Q: What surface of the target, a YunG family protein from an unclassified Bradyrhizobium, does this minibinder cover?

Target: MSFDPDDVERTLQKVWSPSTARQWTERNPAAGQCNVTSLLIHELFGGELLKTPLPAGDHFYNRIDGKRYDFTARQFEQPIAYVDLPASRTEAELGATSDQLAELRDAFRRGHPAS

Starting binder: QTREEILRRLAQNPNQPGPAANNGGYPPGEIGYAEEMIATLKRRIRTTTDPAVREVYEKWLRNAQERLARLKREAAQ

Computed backbone of the complex, before any changes:
């Protein structure tokens, strides 16, 4: 699957739901979605997982072909100051259930154009 | 990236909202959010080896404890 960041972002906006993270709201659909989203993007497109520590917990996102992609940045009212620390899949999985990740994966595949 | 750059960026986020307990968390205005934040910060303080990074986490912890105390007072009234 080729990586098109604009298409990925549009698809994610449509498929995030309370089933992919319980913090979801209509006004902030990216809320709480960083663990499942970063894991899915890593699974689909490879690259590296990154994190930035915040007071409430680590914020996870991706690096693909050397570039940072934070598809859940919209959950924040103000831009965060990224630290770009290496993250492991195990760390990101601590805040994401297998059901949440499976739901996001299935919904993304239904909403994403066939290759 | 340098240790000084890391510390500078961390300090820029003391009041930024973030995922509470990595997706299982509470809305930011709830007591549970503050409790999860405190638990996370205590773990970070126990495990970090850099004194300057620990100092940042300790400041964040003091802020979270004050937030929790305020939320508990408001809930009791």
């Amino acid at each position: 699957m080729s990586f098109d960041p604009d298409d990925v972002e549009r698809t994610l906006q449509k498929v995030w739901s309370p089933s992919t993270a319980r913090q979801w709201t209509e006004r902030n659909p990216a809320a709480g979605q960083c663990n499942v989203t970063s894991l899915l993007i890593h699974e689909l497109f490879g690259g590296e997982l990154l994190k930035t520590p915040l007071p409430a917990g680590d914020h996870f996102y991706n690096r693909i072909d050397g570039k940072r992609y934070d598809f859940t940045a919209r959950q924040f009212e103000q831009p965060i100051a990224y630290v770009d620390l290496p993250a492991s899949r195990t760390e990101a999985e601590l805040g994401a259930t297998s059901d949440q990740l499976a739901e996001l994966r299935d919904a993304f595949r239904r909403g994403h154009p066939a290759s | 990236q340098t240790r000084e750059e890391i510390l500078r960026r961390l300090a820029q986020n003391p009041n930024q909202p973030g995922p509470a307990a990595n997706n299982g968390g509470y809305p930011p205005g709830e007591i549970g959010y503050a409790e999860e934040m405190i638990a996370t910060l205590k773990r970070r303080i126990r495990t970090t080896t850099d004194p300057a990074v620990r100092e940042v986490y300790e400041k964040w912890l003091r802020n979270a404890q004050e937030r929790l105390a305020r939320l508990k007072r408001e809930a009791a009234q």

A: Mainly two largely nonpolar stretches, target Pro53 to Ala56 and Ala81 to Val83, along with their exposed backbone. All structures and outcomes here are computed: plausible predictions, but never checked by measurement.

Q: What does Arg44Lys do in the binder's second helix? The arginine touches target Pro53, hydrogen-bonds to Leu54's backbone and forms a salt bridge with Asp58.

A: It is predicted to destabilize the complex severely, leaving no reliable placement. Lysine keeps the charge, so arginine's reach and broad hydrogen-bonding group probably matter.

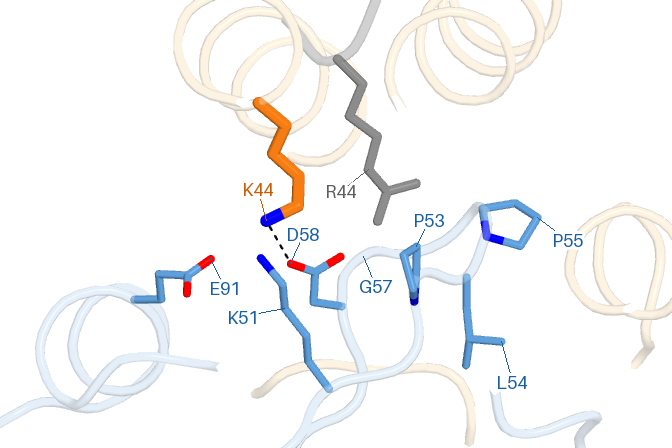
Arg44Lys near target Pro53, Leu54 and Asp58, with the old side chain gray, the new one orange and target residues blue. In every panel, a dashed line is a polar contact in that particular model; the description keeps to bonds found in a majority of the models.

Q: And Arg9Glu/Asn23Asp/Leu41His/Tyr57Arg? Arg9 contacts target Tyr82 and Val83, near Arg68, and Asn23 contacts target Asn35 and Gly95. Leu41 and Tyr57 graze target Pro55 and Pro53, respectively.

A: This variant is far less likely to bind, by the model. With no dependable pose and four simultaneous mutations, the cause is unclear.

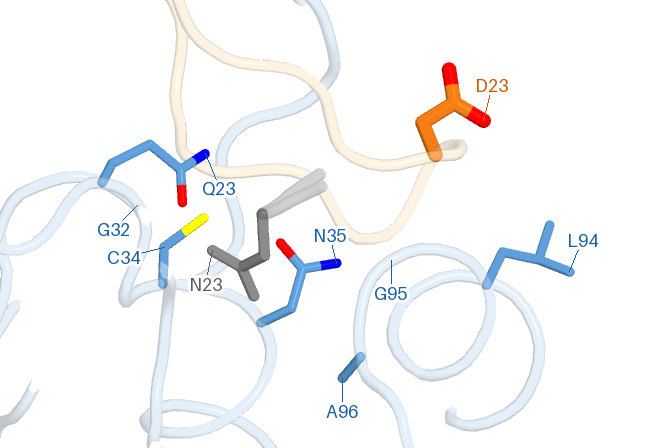
Asn23Asp near target Asn35 and Gly95, with the variant overlaid on the earlier pose.

Q: What about Glu66Ala, at a third-helix position with no lasting target contact?

A: Predicted binding is essentially unchanged. Alanine makes no steady contact either, and the starting binder remains the best design so far.

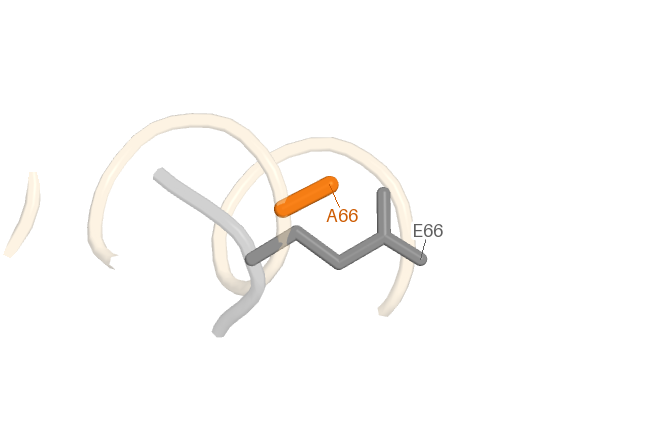
Glu66Ala, with no target residue near enough to draw.

Q: How does Asn13Gln/Met37Ile/Thr40Asn/Thr47Glu fare? Asn13 lies against target Leu54 and Ala81, bonding to the latter's backbone. Met37 rests on target Pro55 and Ala56, Thr40 brushes target Gly57, and Thr47 has no steady partner.

A: The modelled interface improves, and all four mutations carry forward. Gln13 adds a hydrogen bond to target Pro53's backbone, Ile37 keeps methionine's partners, and Asn40 and Glu47 touch little or nothing. Binder Pro14 gains target Gln78, while binder Arg44 trades its salt bridge for a bond to target Pro55's backbone. Glutamine's reach may help, but this variant cannot apportion credit.

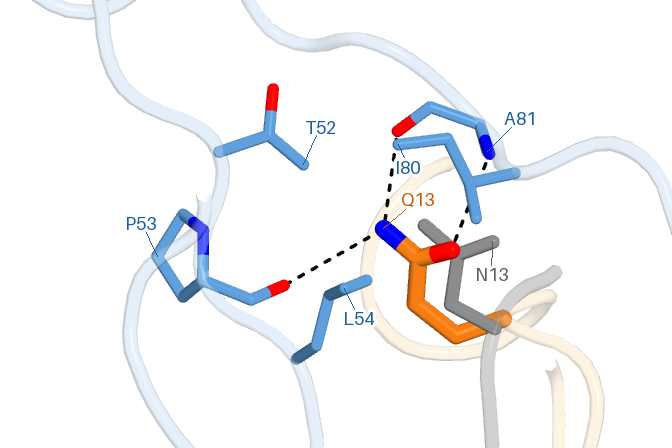
Asn13Gln beside target Pro53, Leu54 and Ala81.

Q: In the binder's long loop, Pro17 touches target Ile80 and shares a backbone hydrogen bond with Glu77. What does Pro17Val do?

A: It is expected to give a weaker binder. Valine only skims target Phe76, perhaps because proline's rigid ring held the loop in position.

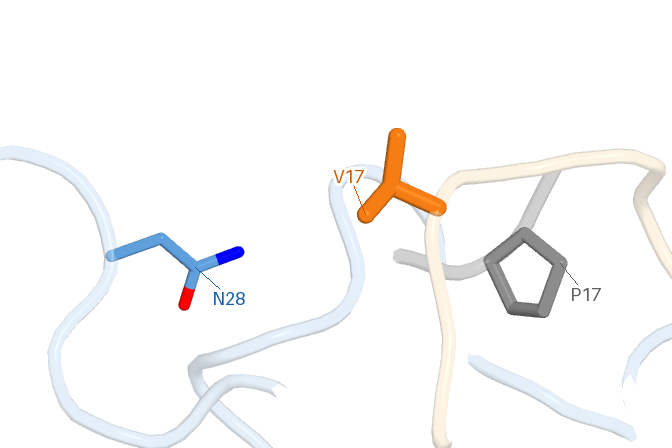
Pro17Val and target Asn28, with the old binder overlaid on the new pose.

Q: And Leu10Tyr, where the first-helix leucine nestles against target Pro53 and Val83?

A: The modelled interface deteriorates. Tyrosine keeps both partners, but the binder shifts and, despite new contacts elsewhere, its Gln13 loses the bond to target Pro53. The ring is probably too bulky.

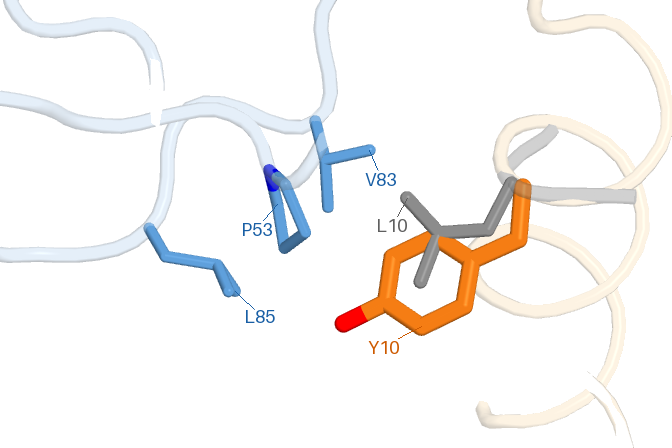
Leu10Tyr beside target Pro53, Val83 and Leu85.

Q: What about Gly18Ser? This loop glycine lightly brushes target Gln75, Phe76 and Glu77.

A: It is predicted to stabilize the complex and joins the best design so far. Serine only grazes target Ala56, but binder Gln16 and Pro19 gain contacts with target Gln78 and Gln75, respectively. Replacing flexible glycine may settle the loop.

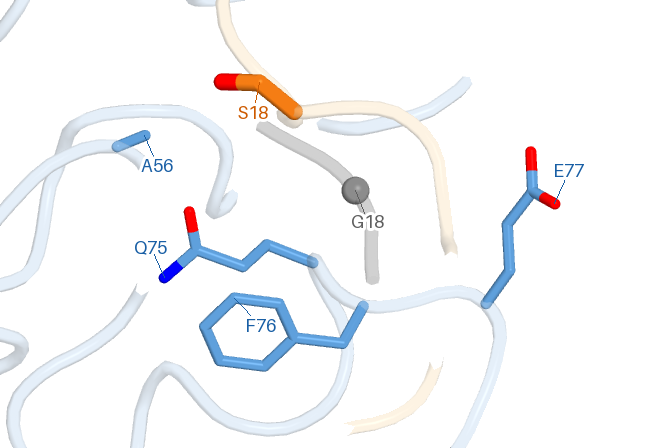
Gly18Ser with target Ala56, Gln75, Phe76 and Glu77.

Q: What follows from Pro17Asp/Asn23Gln/Ile37Val/Trp60Pro? Pro17 now rests on target Glu77, and Asn23 bonds to target Gln23's backbone. Ile37 covers target Pro55 and Ala56, and Trp60 spans target Pro53 to Pro55.

A: Binding becomes much less likely, by the model, and no trustworthy pose emerges. Proline at 60 would remove a broad ring and disrupt the third helix, making it one suspect among four.

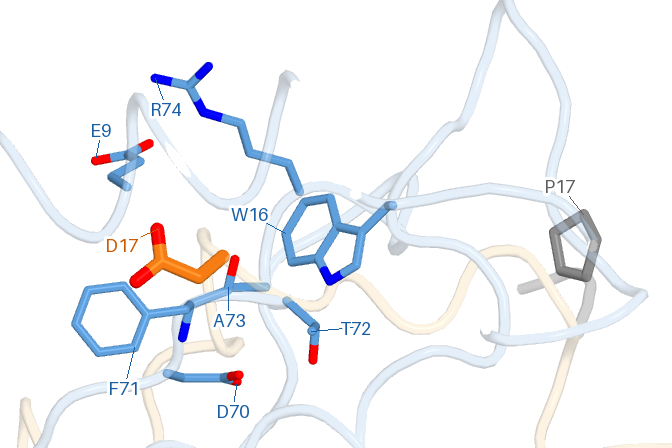
Pro17Asp near target Trp16 and Asp70 to Arg74, with the variant overlaid on the earlier pose.

Q: And Ile37Glu alone, at that contact with target Pro55 and Ala56?

A: A stronger binder is expected, so this becomes the best design so far. Glutamate keeps both partners, and three contacts appear: binder Arg9 with target Ala81, binder Ala21 with target Asn35, and binder Asn23 with target Arg22. Its carbon stem may pack while its charge faces water, though the local contacts don't explain the gain.

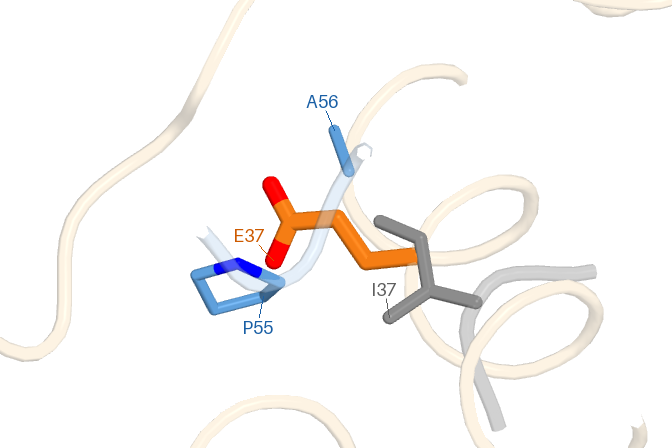
Ile37Glu against target Pro55 and Ala56.

Q: What does Pro17Glu do where proline leans on target Glu77?

A: The model makes binding less likely. Glu17 finds no steady partner, and the three contacts gained with Ile37Glu vanish. As with valine, lost rigidity may be responsible, possibly compounded here by charge repulsion.

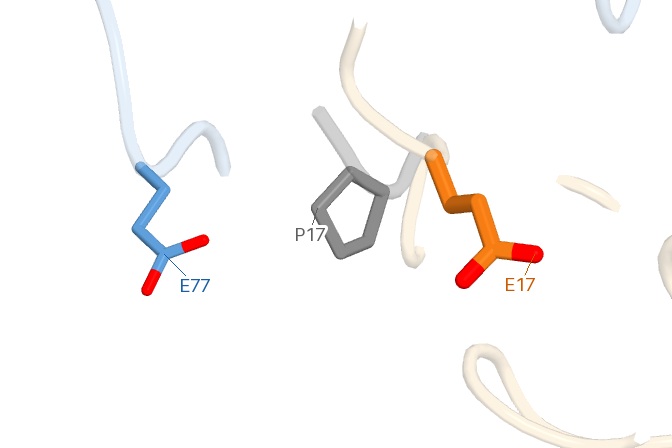
Pro17Glu with target Glu77.

Q: How about Gln1Met/Gln16Asp/Pro17Asn/Arg44Lys? Gln1 bonds to the target backbone at Val83, Gln16 at Glu77 and Gln78, and Arg44 at Leu54 and Pro55. Pro17 touches target Glu77.

A: Together they are predicted to destabilize the complex. The binder shifts, Met1 lies against target Val83, and Asn17 takes over Gln16's backbone partners, while Asp16 and Lys44 lack steady contacts. Losing Arg44 and Pro17 plausibly contributes, given the single mutations there.

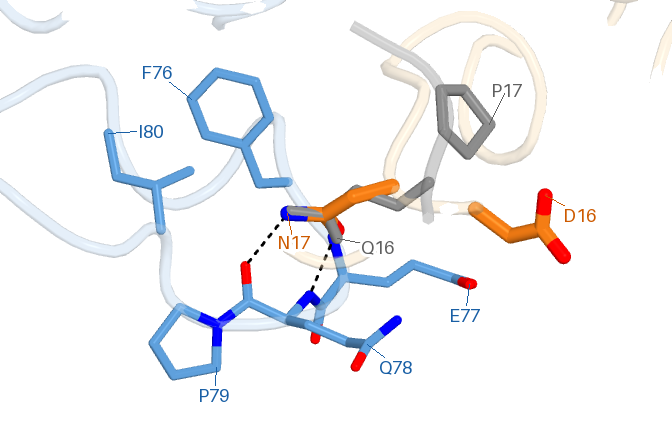
Gln16Asp/Pro17Asn beside target Phe76 to Ile80.

Q: And Pro14Ala/Ser18Gly/Asn23Asp/Asn40Thr? Pro14 touches target Gln78, Asn23 hydrogen-bonds to target Arg22, and Ser18 and Asn40 make glancing contacts around target Ala56.

A: The modelled interface deteriorates sharply. None of the replacements does more than skim the target, and binder Gln16, Pro19 and Ala21 each lose a contact. Removing a proline while restoring glycine may loosen the loop.

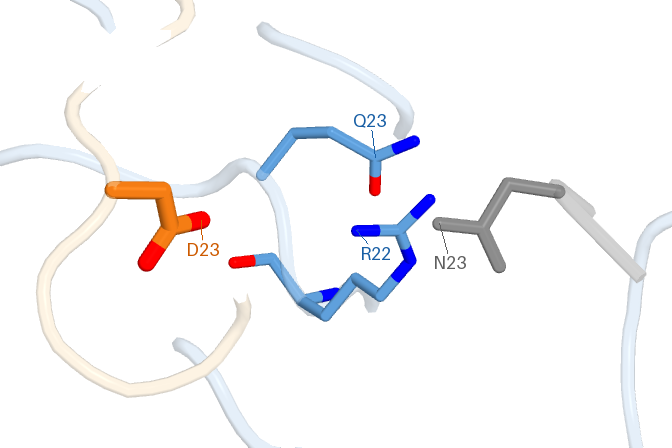
Asn23Asp near target Arg22 and Gln23, with the old binder overlaid on the new pose.

Q: What of Gln16Glu/Asn23Val/Pro28Arg/Tyr33Pro? Gln16 bonds to target Glu77 and Gln78, Asn23 to target Arg22, and both Pro28 and Tyr33 rest on target Gln23.

A: This is expected to be a much weaker binder. Val23 just brushes target Ala56, and the other three have no steady contact. Lost amide hydrogen bonds and a proline in the second helix could each contribute.

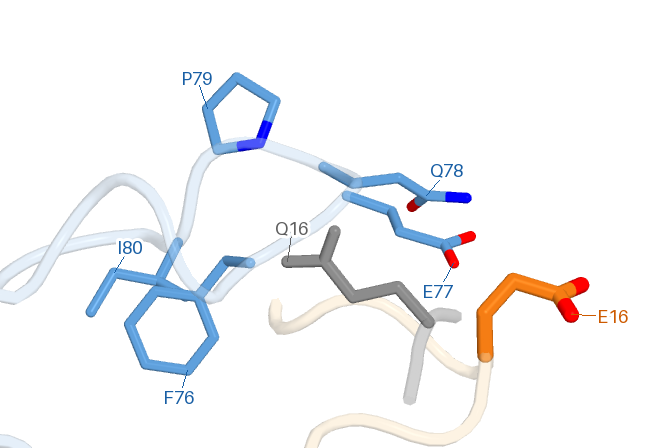
Gln16Glu near target Phe76 to Ile80.

Q: What happens with Gln1Trp/Arg9Ile/Pro14His/Trp60Tyr? Gln1 and Arg9 contact the target's Ala81 to Val83 stretch, Pro14 meets target Gln78, and Trp60 covers target Pro53 to Pro55.

A: A large destabilization is predicted, with no credible pose. Four interface residues change together, so none can be singled out.

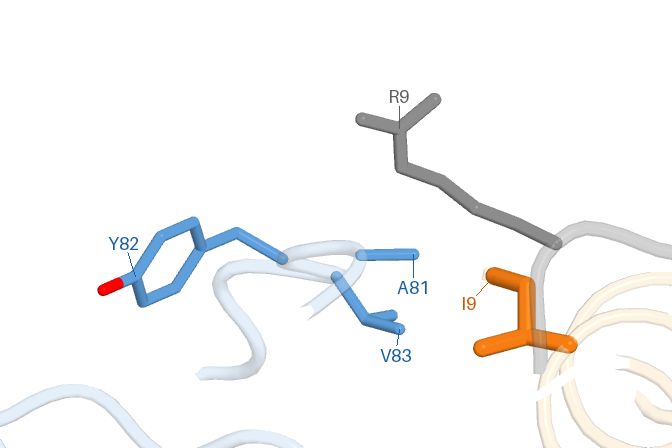
Arg9Ile beside target Ala81, Tyr82 and Val83.

Q: And the reversal Gln13Asn? Glutamine currently sits against target Leu54 and Ala81, bonding to the latter's backbone.

A: By the model, the variant is far less likely to bind. Asparagine keeps those contacts and binder Arg44 regains its salt bridge, but binder Pro14, Gln16 and Ala21 lose contacts. Glutamine's extra carbon probably sets a spacing that suits the loop.

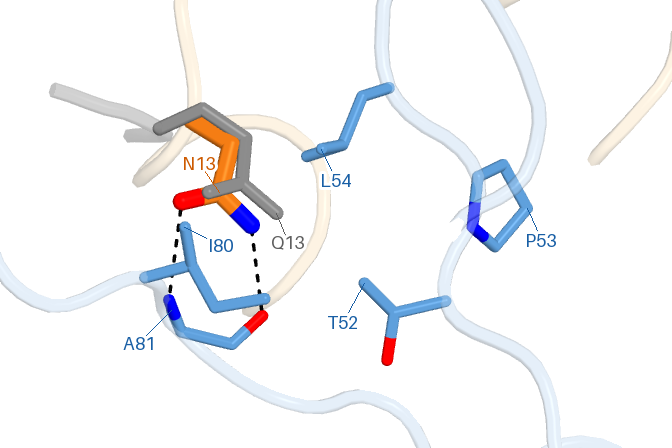
Gln13Asn beside target Pro53, Leu54 and Ala81.

Q: How does Gln1Leu/Gln16Phe/Ala20Thr/Gly25Leu fare? Gln1 bonds to target Val83, and Gln16 to target Glu77 and Gln78. Ala20 and Gly25 graze the region around target Arg22 and Gln23.

A: Expected binding weakens. The pose moves, with Leu1 against target Val83, Phe16 against target Phe76 and Gln78, Thr20 bonding to target Gln23, and Leu25 still marginal. Nonpolar packing may not make up for the glutamines' hydrogen bonds.

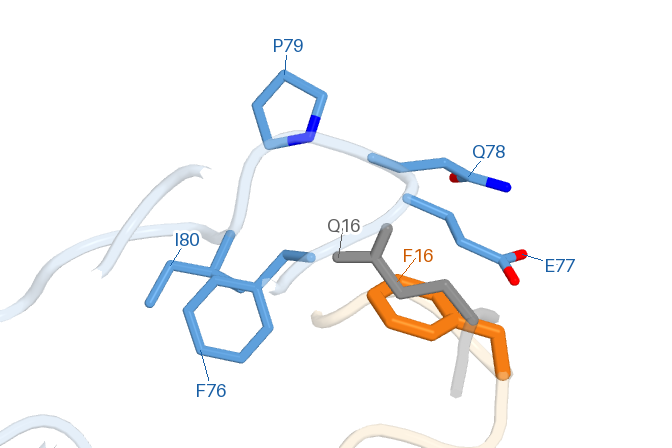
Gln16Phe beside target Phe76 to Ile80.

Q: What about Ile6Leu, where the first-helix isoleucine presses on target Val83?

A: The modelled interface deteriorates greatly. Leucine touches target Val83 and Leu85, but binder Gln1, Arg9 and Ala21 each lose a contact. Its different branching may alter how the helix sits.

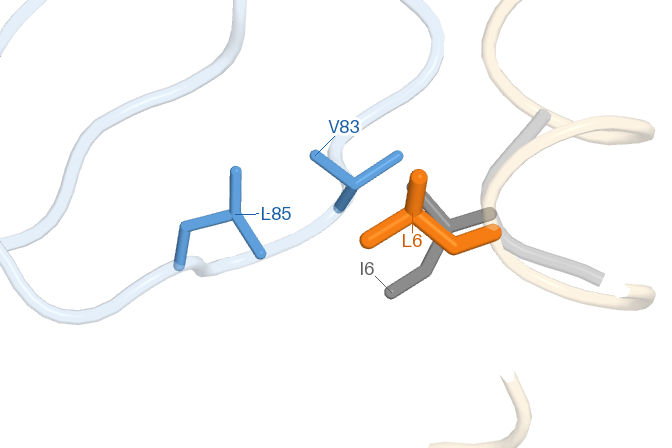
Ile6Leu against target Val83 and Leu85.

Q: Which design is best overall?

A: The one carrying Asn13Gln/Gly18Ser/Met37Glu/Thr40Asn/Thr47Glu. It is predicted to be a much stronger binder than the start, with a confidently modelled interface.

Final binder: QTREEILRRLAQQPNQPSPAANNGGYPPGEIGYAEEEIANLKRRIRETTDPAVREVYEKWLRNAQERLARLKREAAQ

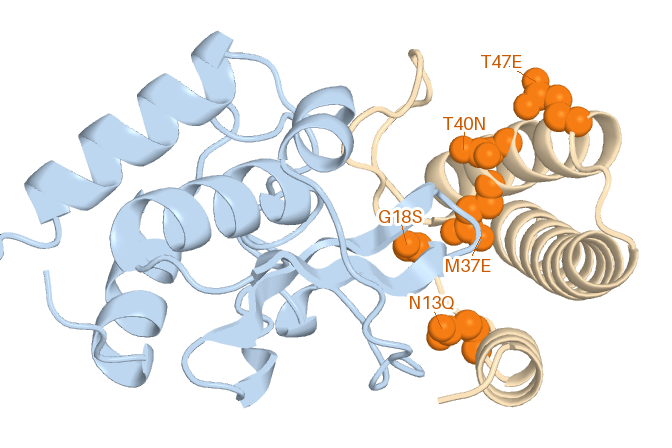
The final complex, with the target pale blue, the binder pale orange and side chains differing from the start as orange spheres.

Q: What does this target want from a binder?

A: The predictions favor closely fitted nonpolar packing alongside hydrogen bonds to exposed target backbone. Around target Val83, that means binder Ile6 and Leu10, where even a change of branching at 6 or a ring at 10 is disfavored. Along target Pro53 to Ala56, it means binder Arg44 rather than lysine, and glutamate rather than isoleucine at 37. Binder Gln13, longer than asparagine, bridges target Leu54 and Ala81.

In the binder's loop, the predictions favor rigid Pro17 against target Glu77, and serine over glycine at 18. Binder Trp60's broad ring and the hydrogen bonds of Gln1, Arg9, Gln16 and Asn23 also look worth keeping, although those residues change only in groups. The modelled results argue against loosening the loop, or assuming that a chemically similar side chain will fit equally well.